A nanobody at the surface of a YbaK/EbsC family protein

The target is a YbaK/EbsC family protein from a Chloroflexaceae bacterium, and the binder is a nanobody of 120 residues. All structures and outcomes here are computed, and no affinity has been measured. Residues are numbered sequentially along each chain, rather than by an antibody convention.

Target sequence: MTTVYDVILDTLHERGIQFVIHEHNEVRTVAEAQENLPFPVDHLLKTIVFKIKPDRWVLVALRGADLVDYALLAEVLNVRRNQLHTADRDEVAEWFGVEVGSVSPIPTIEDVLVIIDANATDLDVVYCGVGRSDRTLELRLVDLIHITGAQICAIVRDAHDDAER

Starting nanobody: QVQLQESGGGSVQAGGSLRLSCVASGSTSDIDEMDWYRQAPGKQRELVAGIIDDRDTDYGDFVKGRFTISRDNAKNTVYLQMDSLKPEDTAVYYCAAIVPEGQFSQTIYWGHGTQVTVSS

A model of the two together, with the target as the first chain:
């Protein structure tokens, strides 16, 4: 059976991307990851699945410590704020074929928009999901942007701190 | 796991007010954000308001200053003060909690919902 993990690896190989797959014990919580995984915390790239009503999907990748600004995200997507919500684990499993904790910024289904937060573009190497909870993908951010066609947007709350009073 | 329980729903005349509450239990230390969503008959669920910590708030466009979200982290409780209610606000209101999943994602947990009915 071809898994989402296998599809992602095939894509990386077909595109000639240099990458490392880190094997480790399954982690399901932030606390477990912080205690058990050796990756540089400031190089972690998390991926959140958003649904735009009625049936469009967006992958939003951002630094692990940052939080999405839903109003900025809606503005970038040119949608109303109330059309946008975080996908739940059943939606992720049904549509993306993975557990929510292992979502990759590399989509394996058609018609998925990928956004990478502008603050993440300062990173040279990132660590992200790859479709298995016991595996972590390491690659250059520029390669990730290239293979996903990601739009680079400022969509986190900290990116606008200087503008708010 | 996180469990959410809403309360405070009910029936009110147009122009009236209601205050919704949602109590979180379980692994509550992992909750990054708490939200209110609503779903009217025949419509998809839509964001009403969200709060990060106890002060960083966001609202759906239709709120237009009528609703206020607040959070008491000591009680793991989020509130939605709804003023100037309109018949269009009639819906089931759901509490939601945004929780990190591993290092690389997050997910949303849903409450059971509380009915709000606004009559003209």
């Amino acid at each position: 059976m071809t898994t989402v993990y296998d599809v992602i690896l095939d894509t990386l190989h077909e595109r000639g991307i240099q990458f490392v797959i880190h094997e480790h014990n399954e982690v399901r919580t932030v606390a477990e990851a912080q205690e058990n995984l050796p990756f540089p915390v400031d190089h972690l790239l998390k991926t959140i699945v958003f649904k735009i009503k009625p049936d469009r999907w967006v992958l939003v990748a951002l630094r692990g410590a940052d939080l999405v600004d839903y109003a900025l995200l809606a503005e970038v997507l040119n949608v109303r704020r109330n059309q946008l919500h975080t996908a739940d684990r059943d939606e992720v499993a049904e549509w993306f074929g993975v557990e929510v904790g292992s979502v990759s910024p590399i989509p394996t289904i058609e018609d998925v928009l990928v956004i990478i937060d502008a603050n993440a573009t300062d990173l040279d190497v990132v660590y992200c999901g790859v479709g298995r909870s016991d595996r972590t993908l390491e690659l250059r951010l520029v390669d990730l942007i290239h293979i996903t066609g990601a739009q680079i947007c400022a969509i986190v709350r900290d990116a606008h701190d200087d503008a708010e009073r | 796991q996180v469990q959410l329980q809403e309360s405070g729903g009910g029936s009110v005349q147009a122009g009236g007010s209601l205050r919704l509450s949602c109590v979180a239990s379980g692994s509550t230390s992992d909750i990054d954000e708490m939200d209110w969503y609503r779903q009217a008959p025949g419509k998809q669920r839509e964001l009403v308001a969200g709060i990060i910590d106890d002060r960083d708030t966001d609202y759906g466009d239709f709120v237009k200053g009528r609703f206020t979200i607040s959070r008491d982290n000591a009680k793991n409780t989020v509130y939605l003060q709804m003023d100037s209610l309109k018949p269009e606000d009639t819906a089931v209101y759901y509490c939601a909690a945004i929780v990190p999943e591993g290092q690389f994602s997050q997910t949303i947990y849903w409450g059971h919902g509380t009915q709000v009915t606004v009559s003209s």

The starting design lays its CDR3 loop along the target. Within that loop, E101 forms a salt bridge with target R89, Q103 rests against target A33 and L44, and F104 pairs its backbone with the strand at target T47. CDR1 touches target L67 and Y70, CDR2 reaches target R81 and R157, and the framework meets target K53, N82, H85 and D88. Each mutant is built from, and compared with, the best design so far, called the incumbent.

The first mutant combines T57→L in CDR2 with G102→Y in CDR3, and predicted binding is greatly reduced. T57 only grazes target R157, while G102 makes a backbone hydrogen bond with target R28. The mutant cannot be placed reliably on the target. A tyrosine may crowd a spot that suits glycine, but the two substitutions cannot be judged separately.

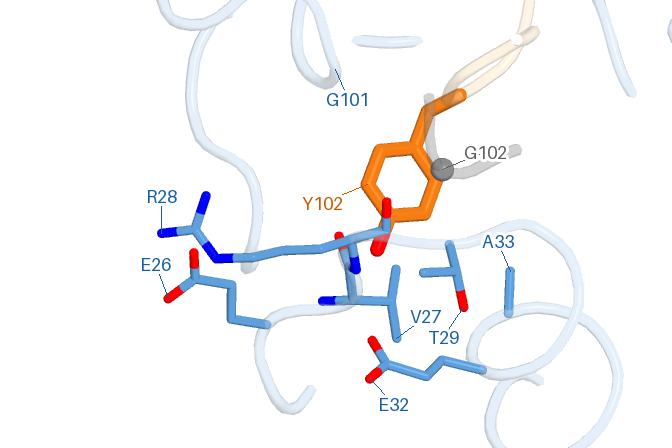
G102→Y laid onto the incumbent's pose near target V27, R28 and T29, with the old residue gray, the new one orange and target residues blue. Here and below, any dashes link polar atoms that lie close in one sampled model; the text counts only contacts that most of the models share.

I52→V, in CDR2, is predicted to be neutral. Isoleucine lies against target L67 and R157, and the shorter valine keeps only R157. Hydrogen bonds from binder R45 and T107 also drop out, so these contacts seem to have some slack. The incumbent retains I52.

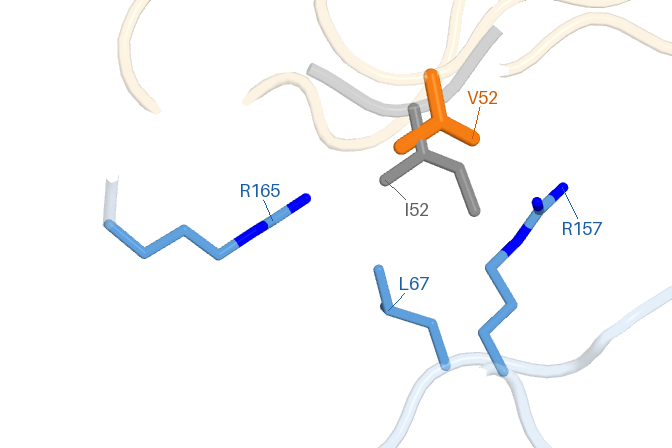
I52→V with target L67, R157 and R165.

With D58→Y, also in CDR2, the modelled interaction gets much weaker. The aspartate forms a salt bridge with target R81, whereas the mutant has no dependable binding geometry. Tyrosine removes the charge and adds a bulky ring, and either could account for the loss.

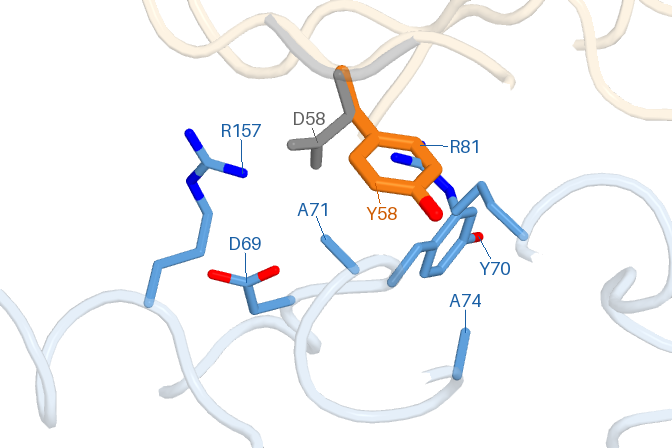
D58→Y laid onto the incumbent's pose near target Y70, R81 and R157.

The CDR3 pair I98→V and I108→K is inferior by the score. I98 lightly brushes target Y70 and T86, and I108 sits against target D88. A lysine beside an aspartate offers a possible salt bridge, yet the mutant's position on the target is uncertain. Lost nonpolar bulk at either site may outweigh any attraction.

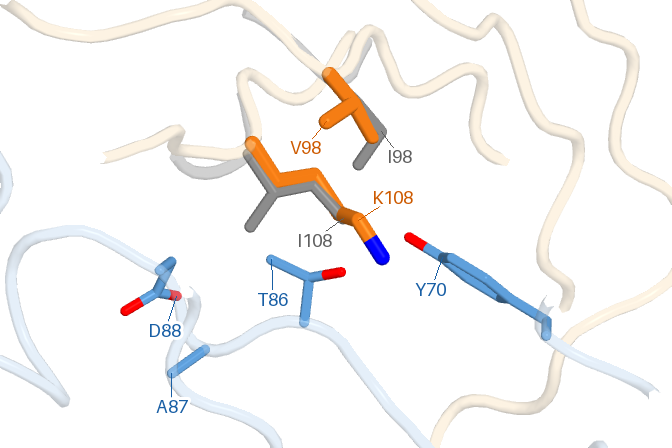
I98→V and I108→K with target Y70, T86, A87 and D88.

E33→L, in CDR1, makes the nanobody less likely to bind, by the model. The glutamate lies against the ring of target Y70. Leucine might seem a natural partner for an aromatic ring, but no reliable pose emerges, which suggests that hydrophobicity alone does not serve this position.

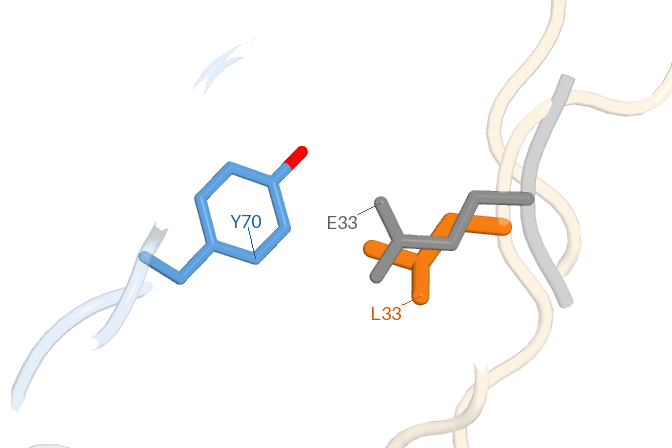
E33→L beside target Y70.

E33→P together with P100→F in CDR3 is predicted to be strongly deleterious. The original residues touch target Y70 and V30 respectively, and the mutant's contacts cannot be established. Adding a proline to one loop and removing one from another could reshape both, though neither effect is isolated.

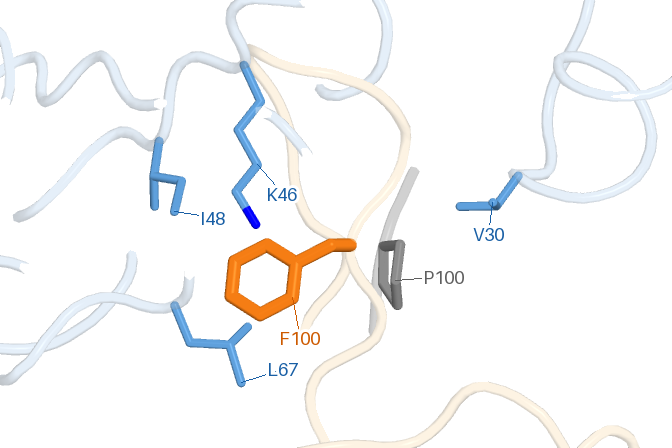
P100→F laid onto the incumbent's pose near target V30, K46, I48 and L67.

Predicted binding is sharply reduced by T107→E in CDR3. The threonine hydrogen-bonds to the backbone of target R89 and rests on target V100. Glutamate could in principle pair with the arginine, but the model finds no convincing complex. The longer, charged side chain may fit poorly in a close backbone contact, with the acidic target D88 nearby.

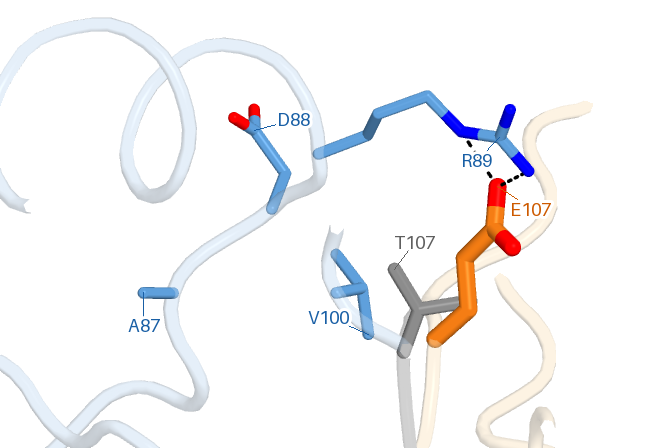
T107→E with target A87, D88, R89 and V100.

When D56→L in CDR2 accompanies E101→Q in CDR3, the modelled interaction gets weaker. D56 lies against target R157, and E101 forms the salt bridge with target R89. No trustworthy pose results. Each substitution removes a negative charge beside an arginine, a plausible cost that cannot be divided between them.

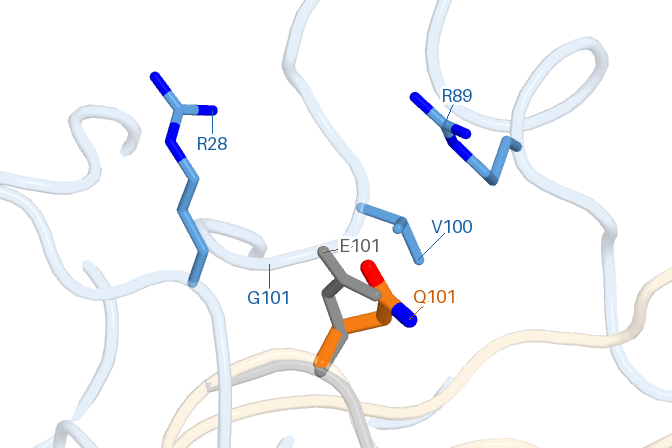
E101→Q with target R28, R89, V100 and G101.

Q103→I, in CDR3, is superior by the score and becomes the incumbent. Glutamine touches target A33 and L44 and hydrogen-bonds to the backbone of A33. Isoleucine gives up that bond, keeps both neighbors and adds target V27, T29 and V30. The backbone bond from binder G102 to target R28 also disappears. Fuller packing in this largely nonpolar patch appears to be worth more than the lost hydrogen bonds.

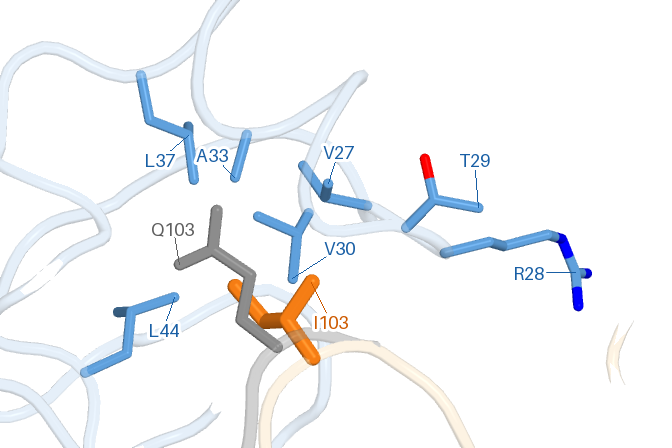
Q103→I among target V27, T29, V30, A33 and L44.

R55→H, in CDR2, leaves predicted binding essentially unchanged. Neither arginine nor histidine makes a lasting contact with the target, which probably explains the indifference. The substitution is not carried forward.

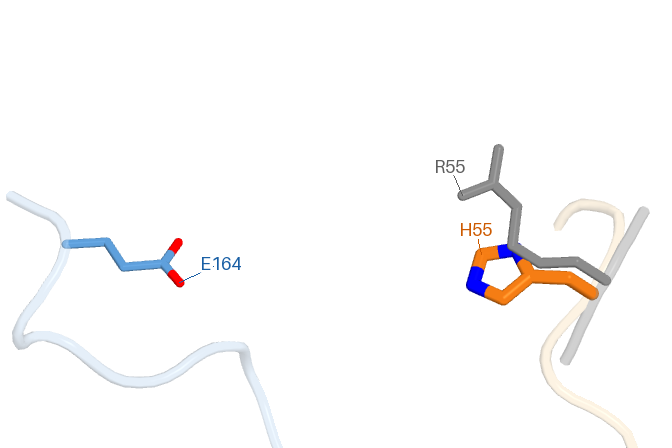
R55→H with target E164.

The mutant I103→R is far less likely to bind, by the model. Isoleucine fills the patch formed by target V27, T29, V30, A33 and L44, while the arginine version cannot be placed with confidence. A long, charged side chain would be costly to bury among these residues.

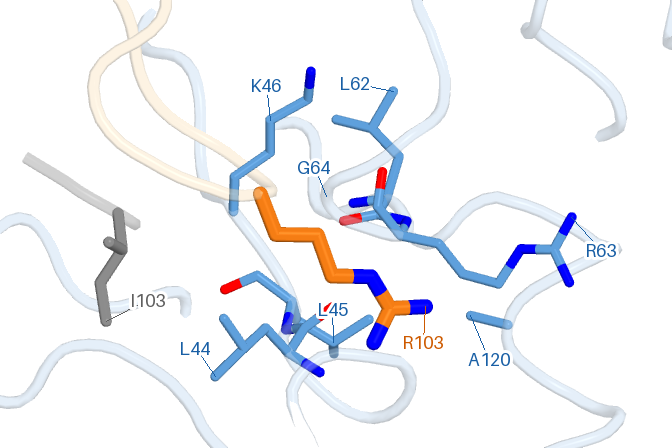
I103→R laid onto the incumbent's pose near target L44, L45 and K46.

The combination of D32→V in CDR1 and S105→T in CDR3 is predicted to be beneficial, and both pass into the incumbent. Valine at 32 has only a glancing contact with target L67, less than the aspartate has. Threonine at 105 keeps serine's hydrogen bond to the backbone of target T47 and still touches target V100, but no longer bonds to it. Elsewhere, binder T107 and W110 gain hydrogen bonds to target A87 and D88, while binder F104 loses touch with target Y127. Threonine's preference for extended backbones may steady the loop, but neither substitution can be credited alone.

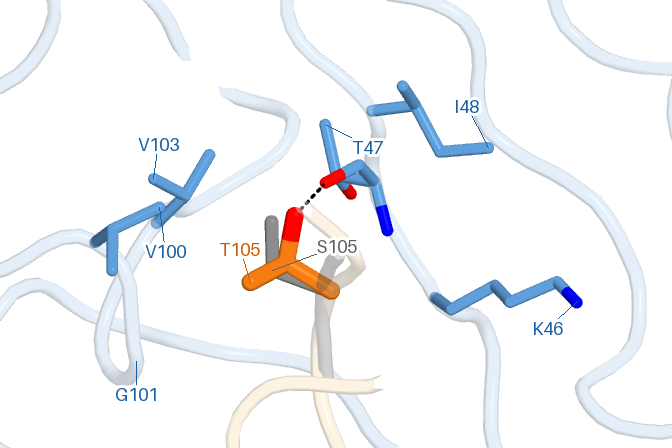
S105→T with target T47, I48, V100, G101 and V103.

With E33→K the modelled interaction gets stronger, and this mutant becomes the incumbent. By this stage the glutamate both lies against target Y70 and hydrogen-bonds to it. Lysine keeps the packing, loses the bond and brings a positive charge close to target R81. CDR3 also shifts, with I98 settling against target Y70 and E101 against target R89, while a few other contacts lapse. These changes do not clearly explain the gain. Given the earlier leucine result, the position may prefer a long, flexible side chain with a polar tip.

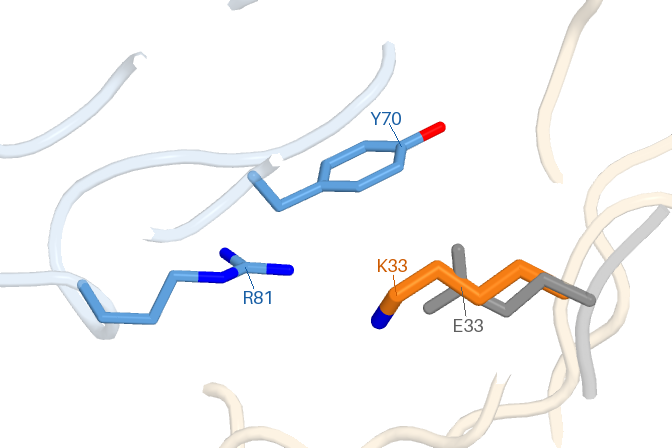
E33→K with target Y70 and R81.

I103→L is far inferior by the score. Leucine touches target V27, T29, V30 and L44, as isoleucine does in the incumbent, and reaches A33 as well. Binder Q106 loses a hydrogen bond to target Y70, while binder Y109 gains one to target R89. The contacts do not account for so large a drop. Isoleucine branches closer to the backbone, and that shape may matter to the fit or to the loop's conformation.

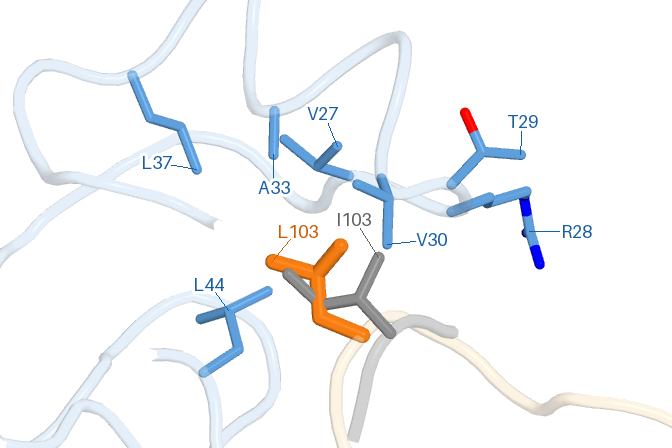
I103→L among target V27, T29, V30, A33 and L44.

D58→Q paired with F104→I is predicted to be highly deleterious. The first removes the charge that pairs with target R81. The second removes a ring that nestles against target L44, C128, G129 and T136, at the point where the binder's backbone pairs with target T47. The resulting pose is unreliable. Either loss could be responsible, although the result agrees with the earlier cost of replacing D58 alone.

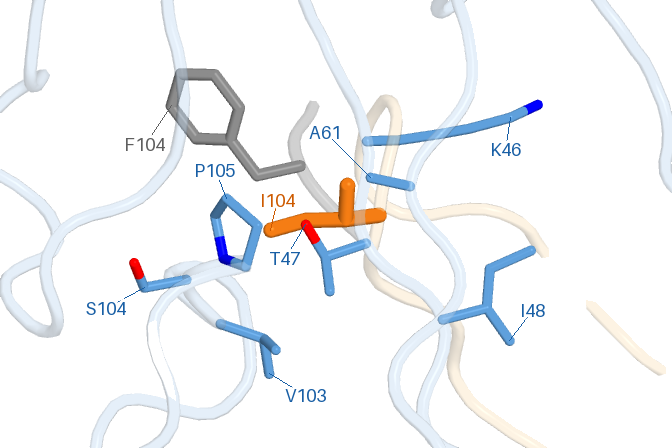
F104→I laid onto the incumbent's pose near target K46, T47, I48 and V103.

Predicted binding is reduced by D56→Y. In the incumbent, the aspartate forms a salt bridge with target R157, despite the nearby negative charge of target D161. Tyrosine merely lies against R157, and binder I52 loses its own contact with that arginine. Gains at binder I103 and Y109 evidently do not compensate. Together with the earlier mutant containing D56→L, this suggests that charge pairing suits the site better than bulk.

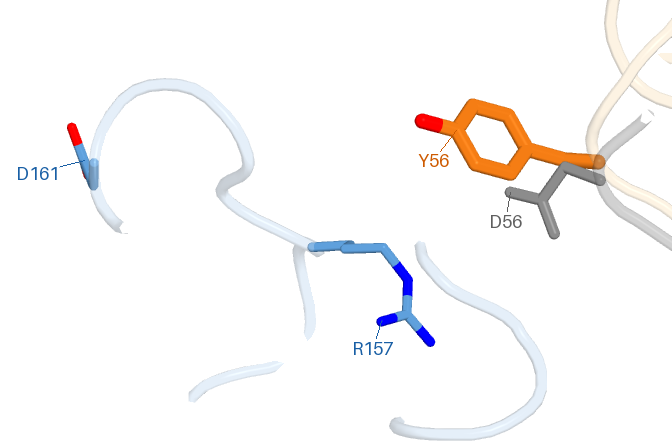
D56→Y with target R157 and D161.

The best design overall is the incumbent established by E33→K, which carries D32→V, E33→K, Q103→I and S105→T. Its interface is modelled with confidence, and it is far superior to the starting design by the score.

Final nanobody: QVQLQESGGGSVQAGGSLRLSCVASGSTSDIVKMDWYRQAPGKQRELVAGIIDDRDTDYGDFVKGRFTISRDNAKNTVYLQMDSLKPEDTAVYYCAAIVPEGIFTQTIYWGHGTQVTVSS

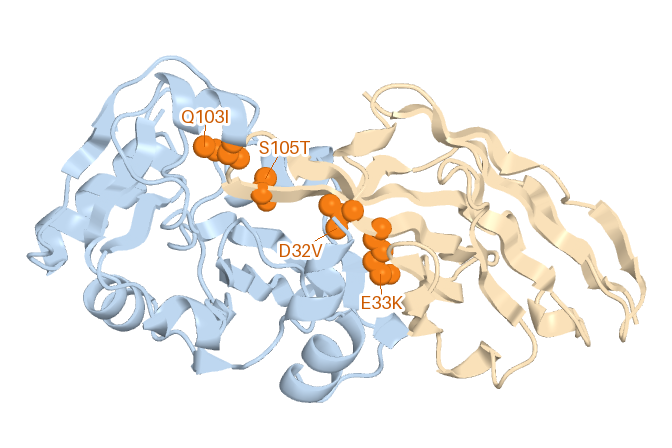
The final complex, with the target pale blue, the binder pale orange and the side chains that differ from the start shown as orange spheres.

Against this target, the predictions favor a closely fitted CDR3. Binder position 103 does best with isoleucine against target V27, T29, V30 and L44. Glutamine serves less well there, and both arginine and the seemingly conservative leucine should be avoided. Beside it, F104 and T105 hydrogen-bond to the backbone of target T47, and position 107 prefers threonine to glutamate. The case for F104 and T105, like that for V32, I98, P100, G102 and I108, rests on paired substitutions and is less certain.

Around this loop, the predictions favor acidic side chains facing the target's arginines: binder D58 at R81, D56 at R157 and, more tentatively, E101 at R89. Tyrosine is a poor replacement at either 56 or 58. Charge matching is not a sufficient guide, however, since binder position 33, against target Y70, does best with lysine despite the nearby R81, and does poorly with leucine. Binder positions 52 and 55 tolerate the modest changes tried, with no predicted gain.